# Fitting a minibinder to a PadR-family regulator

The surface this binder covers has two parts: a helical face with exposed tyrosines and, beside it, two strands joined by a loop, offering a tryptophan, a proline and several positive charges. It belongs to a bacterial transcription regulator PadR N-terminal domain-containing protein.

Target sequence: MLTYVKLCYSIVCYNKINYIKESPIKNKTDRTLKIWKREYKKGFTSYMLLLLLMDKHRYGYQLVNDLNHLTGGEVSFEYSGIYQILKNLSGEGYIEFKWKKSEKGPNRKYYYITNNGKKLIKTFTFDYLVLINNALNKLIIKHFPECLEKNWR

Starting binder, 76 residues: EVTITAAEKEEFLKYFRMKLKEMKDDDDDDDGDLIEKVEAGTAELESLISNPGSTSDEILGIIDQLYDAVLAKENQ

The binder's N-terminal loop and first helix meet target Tyr61, Tyr79 and Ser80. Its third helix runs from target Pro106 and Arg108, past Trp99 and Lys109, to Tyr83 and Lys87. Nothing here is measured: structures and binding effects alike are computational predictions. Each round alters the best design so far, called the reference, and is judged against it.

## Round 1: V2N and I62A

Problem: Is this pair beneficial, detrimental or neutral?

Solution: Beneficial, by prediction, and both changes enter the reference. Binder Asn2 rests against target Tyr61 as valine did. In helix 3, Ala62 nearly lets go of target Pro106, while binder Gln65 gains a hydrogen bond to the backbone of target Asn107. The smaller side chain may let that loop settle, though neither change is tested alone.

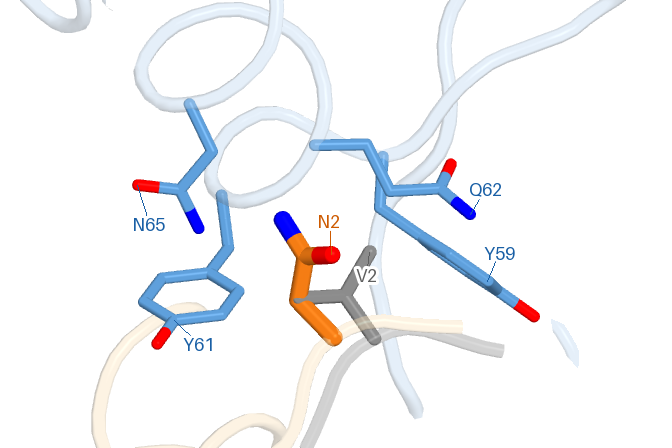
V2N, with the old side chain gray, the new one orange, and target Tyr59, Tyr61, Gln62 and Asn65 blue. In every panel, a dashed line is a polar contact in that particular model; the text counts only contacts that most of the models share.

## Round 2: L60F and Y67L

Problem: Do these helix 3 changes damage the interface?

Solution: Yes, predicted binding suffers greatly. Both positions keep their partners, and binder Leu67 adds target Tyr79. Despite other new contacts, binder Ile4 and Phe12 leave target Tyr61, and binder Glu8 loses its hydrogen bond to Tyr79, suggesting a poorer fit around the tyrosines.

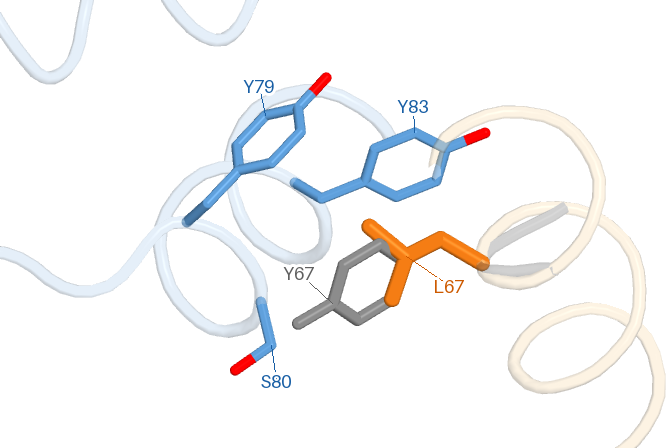
Y67L beside target Tyr79, Ser80 and Tyr83, with the old binder laid onto the new pose.

## Round 3: E1R and L60F

Problem: What does this pair do to affinity?

Solution: It lowers predicted affinity. Binder Arg1 grazes target Tyr61 and Asn65, whereas glutamate lay near the oppositely charged target Arg108. Binder Phe60 keeps leucine's partners, but binder Ile4 again loses Tyr61, perhaps displaced by the larger ring.

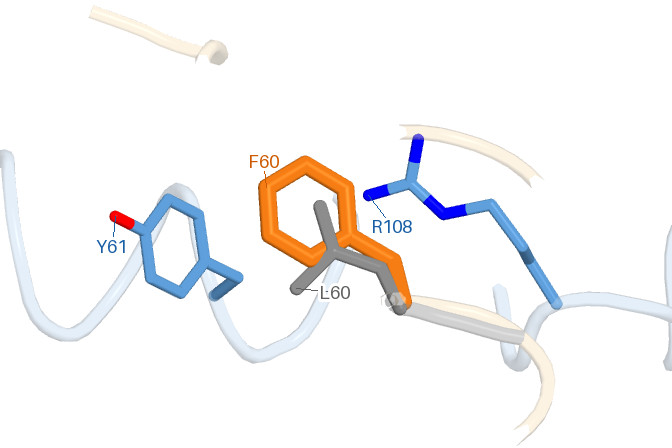
L60F beside target Tyr61 and Arg108.

## Round 4: I4G and E58L

Problem: Which label fits: beneficial, detrimental or neutral?

Solution: Strongly detrimental, as modelled. Binder Gly4 has no side chain to cover target Tyr61, and binder Asn2 loses that ring too. In helix 3, Leu58 trades target Lys104 for Gly105, removing an acid from beside a lysine. Either loss could matter.

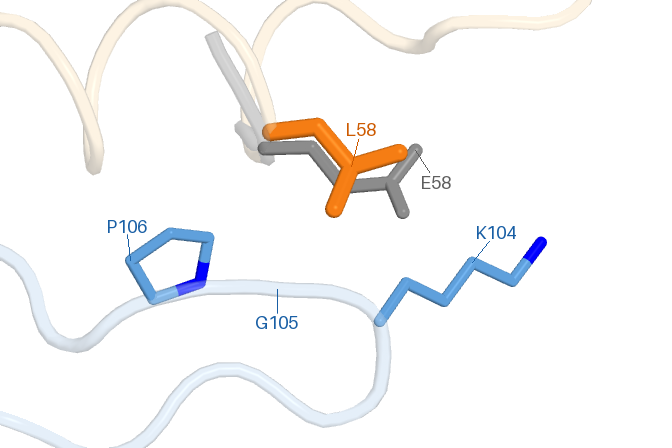
E58L beside target Lys104, Gly105 and Pro106.

## Round 5: L60W and D64H

Problem: Would these changes harm the interface?

Solution: Yes, binding likely suffers badly, and the binder cannot be placed reliably. In the reference, binder Leu60 lies against target Tyr61 and Arg108, while binder Asp64 hydrogen-bonds to target Tyr83 and the Lys109 backbone. Bulky rings may not fit these sites.

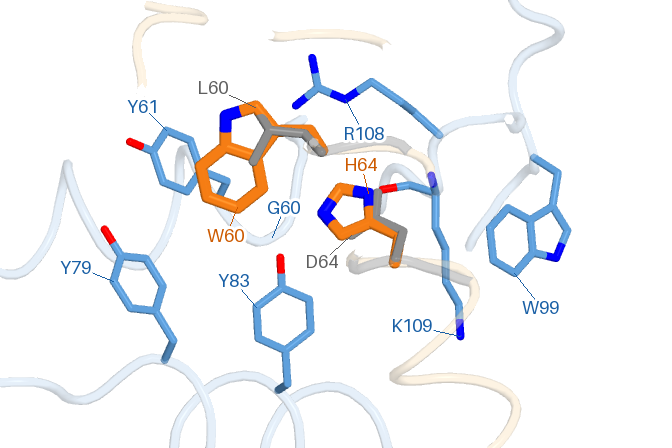
D64H and L60W laid onto the earlier pose, near target Tyr61, Tyr83, Trp99, Arg108 and Lys109.

## Round 6: I4L and N75Q

Problem: What happens to affinity with these loop changes?

Solution: It falls in the prediction. Binder Leu4 still touches target Tyr61, and binder Gln75 adds a hydrogen bond to its existing contact with target Lys87. The contacts do not explain the decline.

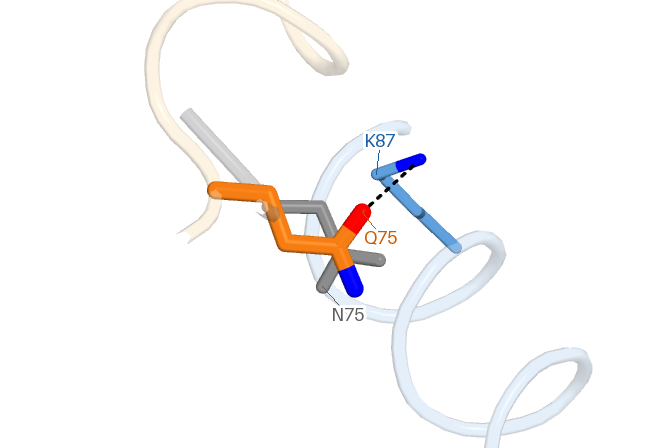
N75Q beside target Lys87.

## Round 7: E44T and E58D

Problem: Beneficial, detrimental or neutral?

Solution: Detrimental, by prediction. Thr44 in binder helix 2 settles against target Pro106, and binder Asp58 hydrogen-bonds to target Ser102 and the backbone from Glu103 to Gly105. However, binder Phe12 loses target Tyr61, and binder Asp64 loses target Trp99. Gripping the loop with a shorter side chain may cost packing elsewhere.

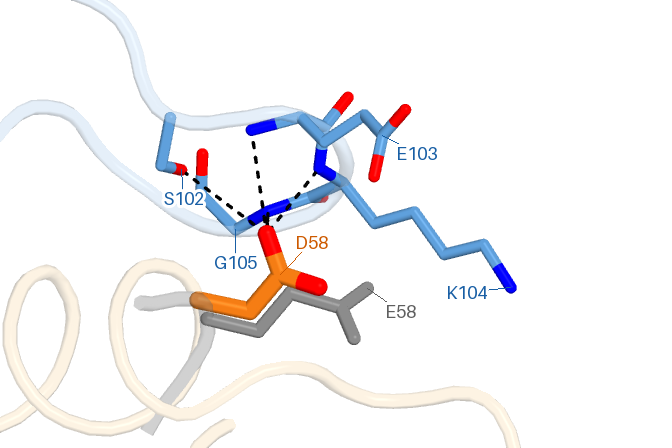
E58D beside target Ser102, Glu103, Lys104 and Gly105.

## Round 8: E8T and N75L

Problem: Does this pair damage the interface?

Solution: Yes, binding likely suffers. Glu8 in binder helix 1 hydrogen-bonds to target Tyr61 and Tyr79. Threonine, probably too short to bridge them, only touches Tyr79, and binder Asn2 also leaves Tyr61. Binder Leu75 keeps its contact with target Lys87.

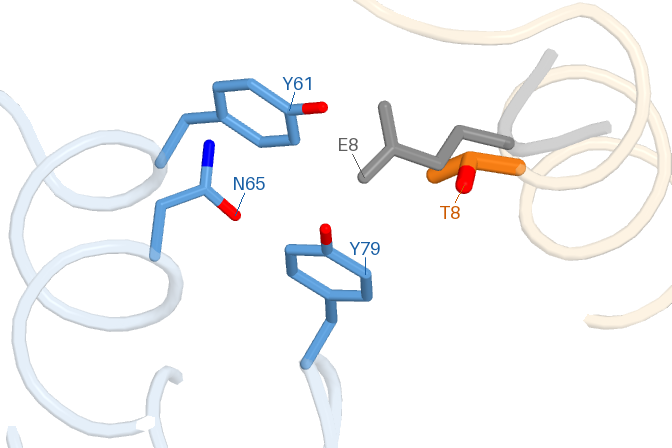
E8T beside target Tyr61, Asn65 and Tyr79.

## Round 9: G61K and Y67K

Problem: What do two lysines in helix 3 do to affinity?

Solution: They lower predicted affinity sharply, leaving no trustworthy pose. In the reference, binder Gly61 skirts target Pro106, Asn107 and Arg108, and binder Tyr67 covers target Ser80 and Tyr83. Crowding, charge repulsion and the lost ring are all plausible causes.

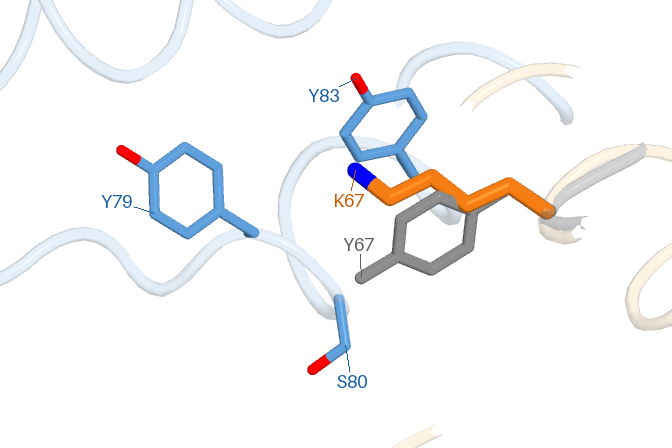
Y67K laid onto the earlier pose, near target Tyr79, Ser80 and Tyr83.

## Round 10: D68Q and E74T

Problem: Would you call these beneficial, detrimental or neutral?

Solution: Highly detrimental in the prediction, with the binder's position uncertain. Binder Asp68 ordinarily leans on target Trp99 and forms a salt bridge with Lys109, which neutral glutamine cannot do. Binder Glu74 only brushes target Gln84, so the bridge seems the likelier cause.

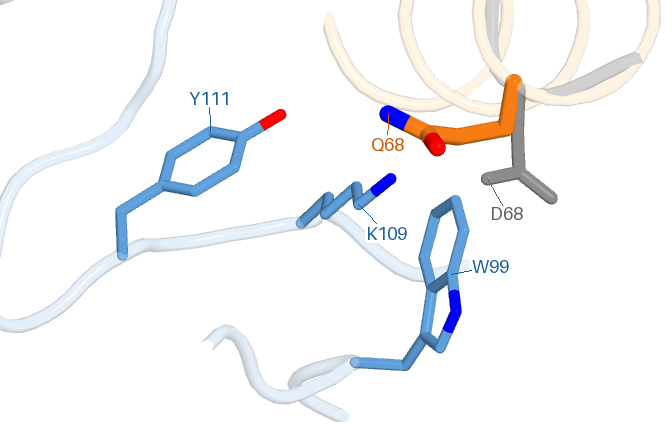
D68Q laid onto the earlier pose, near target Trp99, Lys109 and Tyr111.

## Round 11: E1L and A62F

Problem: Is the interface harmed by these changes?

Solution: Yes, binding is expected to weaken. Binder Leu1 makes only glancing contacts, and binder Asn2 loses target Tyr61. Binder Phe62 restores the contact with target Pro106 that isoleucine had. Together with round 1, this hints that position 62 is better small.

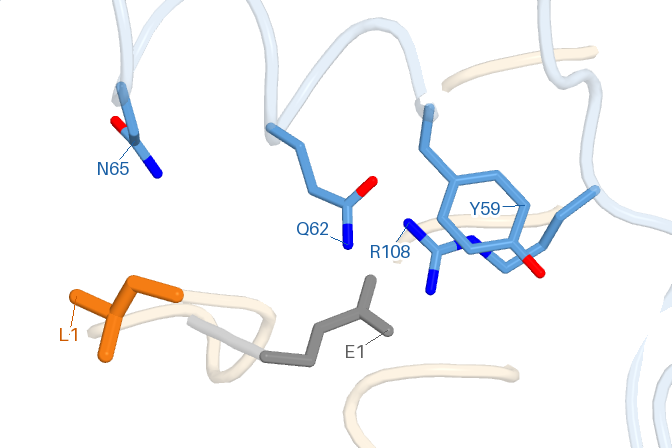
E1L near target Tyr59, Gln62, Asn65 and Arg108.

## Round 12: E44S and D64L

Problem: How does affinity respond?

Solution: Predicted affinity drops steeply, and no dependable pose emerges. Binder Glu44 scarcely reaches target Pro106, so suspicion falls on binder Asp64. Leucine is similar in shape, but its side chain cannot accept hydrogen bonds from target Tyr83 or the Lys109 backbone.

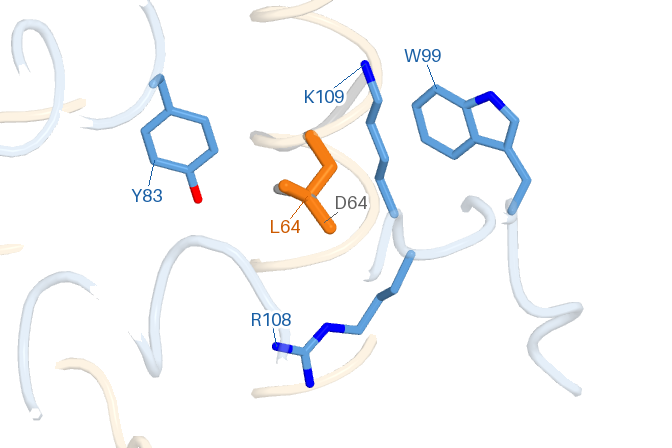
D64L laid onto the earlier pose, near target Tyr83, Trp99, Arg108 and Lys109.

## Round 13: F12Y and G61L

Problem: Is the effect beneficial, detrimental or neutral?

Solution: Severely detrimental, as computed, with the docking unresolved. Binder Tyr12 adds a hydroxyl where phenylalanine meets target Tyr61 and Tyr79. Binder Leu61 adds bulk where glycine passes the target loop. Either could obstruct a close approach.

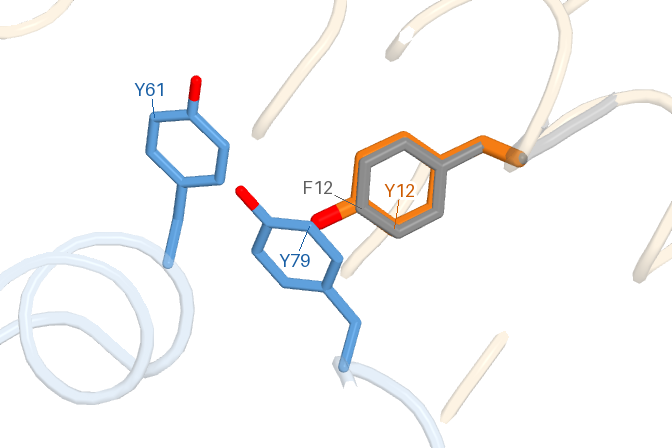
F12Y laid onto the earlier pose, near target Tyr61 and Tyr79.

## Round 14: F12Y and Y67W

Problem: Do these aromatic swaps damage the interface?

Solution: Yes, predicted binding suffers heavily. Binder Tyr12 keeps target Tyr79 but loses Tyr61. Binder Trp67 keeps its partners and adds Tyr79, while binder Asp64 loses its hydrogen bond to target Tyr83. The larger side chains may push that polar pair out of alignment.

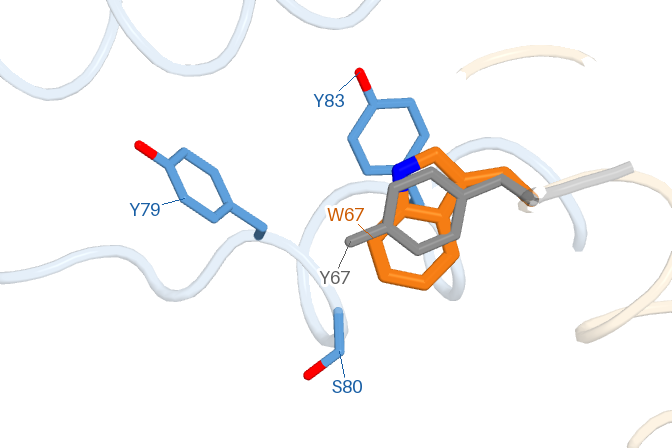
Y67W beside target Tyr79, Ser80 and Tyr83.

## Round 15: E8V and F12L

Problem: What do these helix 1 changes do to affinity?

Solution: They greatly lower modelled affinity. Both new side chains touch target Tyr79 but give up Tyr61, as does binder Asn2, and valine cannot make glutamate's hydrogen bonds. Packing also shifts around target Arg108 and Lys109, but the looser hold on the tyrosines probably matters more.

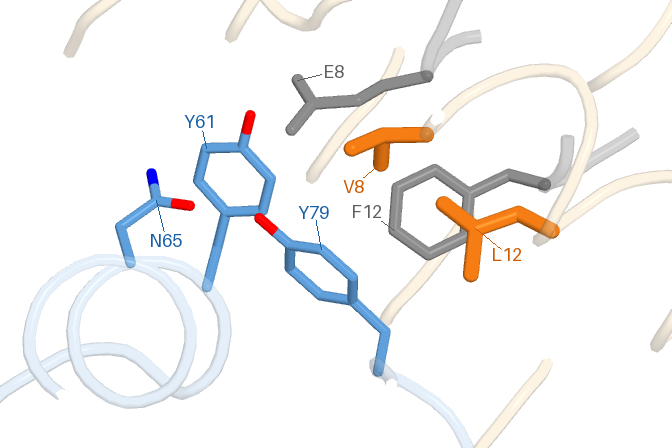
E8V and F12L near target Tyr61, Asn65 and Tyr79.

## Round 16: L48Y and E58Q

Problem: Which label applies: beneficial, detrimental or neutral?

Solution: Beneficial, by prediction, and both changes join the reference. In binder helix 2, Tyr48 reaches target Pro106, where leucine had no lasting contact. Binder Gln58 stays against target Lys104 and adds a hydrogen bond to its backbone. Aromatic rings pack well on proline and amides suit exposed backbone, so either may help. Elsewhere, binder Glu1 takes up target Tyr61 as binder Asn2 and Phe12 leave it, and the backbone of binder Leu71 hydrogen-bonds to target Lys87.

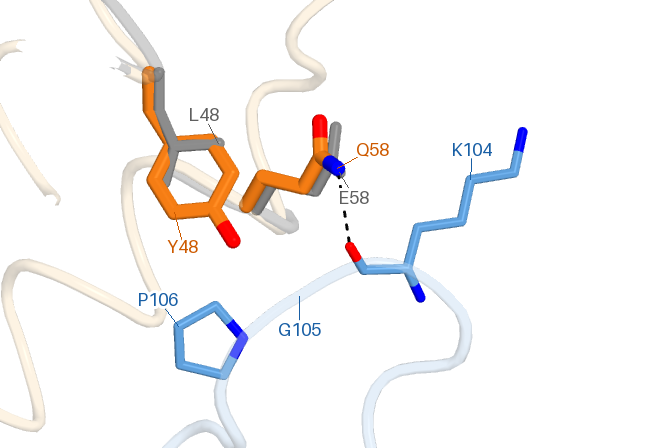
E58Q and L48Y beside target Lys104, Gly105 and Pro106.

## Round 17: I4P and E11D

Problem: Would this pair damage the interface?

Solution: No, binding likely holds about level, and the reference stays. Binder Pro4 preserves the contact with target Tyr61, while binder position 11 stays clear of the target with either acid. Packing gained and lost elsewhere may balance out.

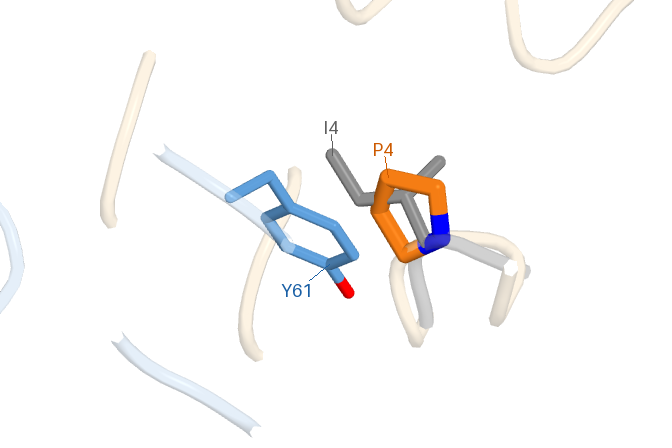
I4P beside target Tyr61.

## Round 18: L60F and Y67F

Problem: What do two phenylalanines do to affinity?

Solution: They lower predicted affinity. Binder Phe67 still covers target Ser80 and Tyr83 but loses tyrosine's hydrogen bond to the Ser80 backbone. Binder Phe60 keeps its partners, yet binder Glu1 and Ile4 leave target Tyr61. Ile4 does so in every L60F variant, which suggests crowding.

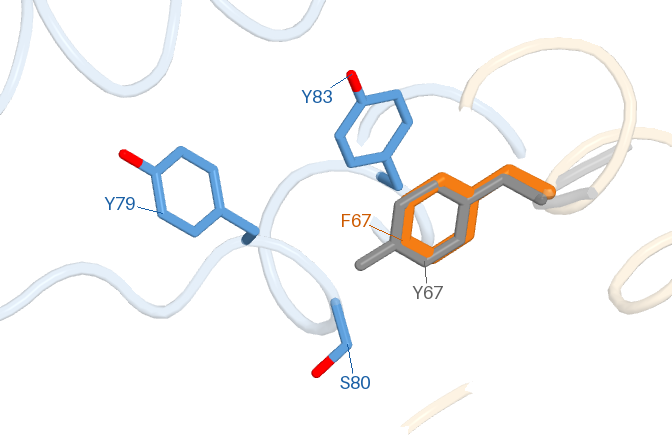
Y67F beside target Tyr79, Ser80 and Tyr83.

## Round 19: E1H and A69T

Problem: Are these changes beneficial, detrimental or neutral?

Solution: Detrimental, as modelled. In this reference, binder Glu1 touches target Tyr61 and Gln62 and forms a salt bridge with Arg108. Histidine keeps none of that, and other contacts rearrange. Binder position 69 remains off the interface, making the lost glutamate the likelier cause.

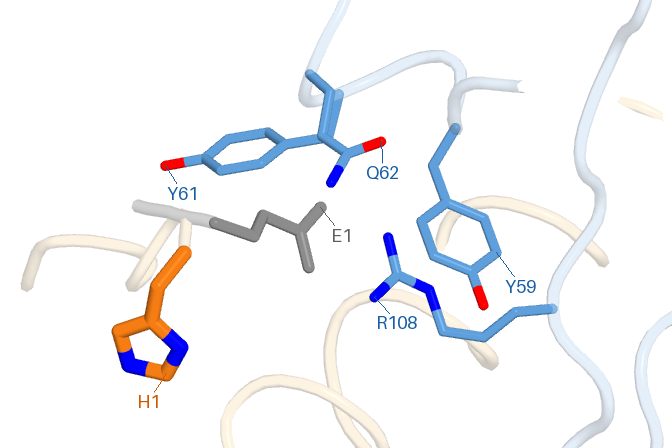
E1H near target Tyr59, Tyr61, Gln62 and Arg108.

## What this target wants from a binder

The best design comes from round 16 and carries V2N, L48Y, E58Q and I62A. It is predicted to bind far better than the start.

Final sequence: ENTITAAEKEEFLKYFRMKLKEMKDDDDDDDGDLIEKVEAGTAELESYISNPGSTSDQILGAIDQLYDAVLAKENQ

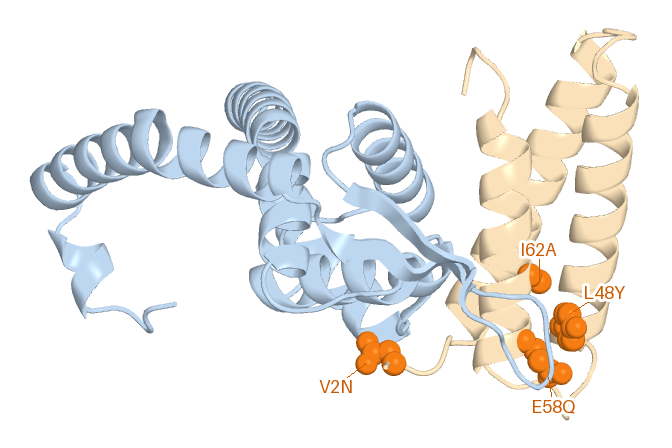
The final complex, with the target pale blue, the binder pale orange and side chains that differ from the start as orange spheres.

Because changes come in pairs, preferences at single positions are inferences. Along binder helix 3, the predictions favor acids facing the target's strands: Asp57 for target Arg108, Asp64 for target Tyr83 and the Lys109 backbone, and Asp68 for the charge of Lys109. Binder Leu60, Tyr67 and Leu71 supply the packing, although Asp57 and Leu71 are never varied.

Around target Tyr61 and Tyr79, they favor a long hydrogen-bond acceptor at binder position 8, phenylalanine at 12, isoleucine or proline at 4, and glutamate at 1. At the target loop, they favor binder Tyr48 and Gln58, with small residues at binder positions 61 and 62.

The predictions argue against removing the acids at binder positions 64 and 68, enlarging positions 60 to 62, or replacing Tyr67 even with another aromatic. They also caution against chasing new hydrogen bonds at the expense of existing packing.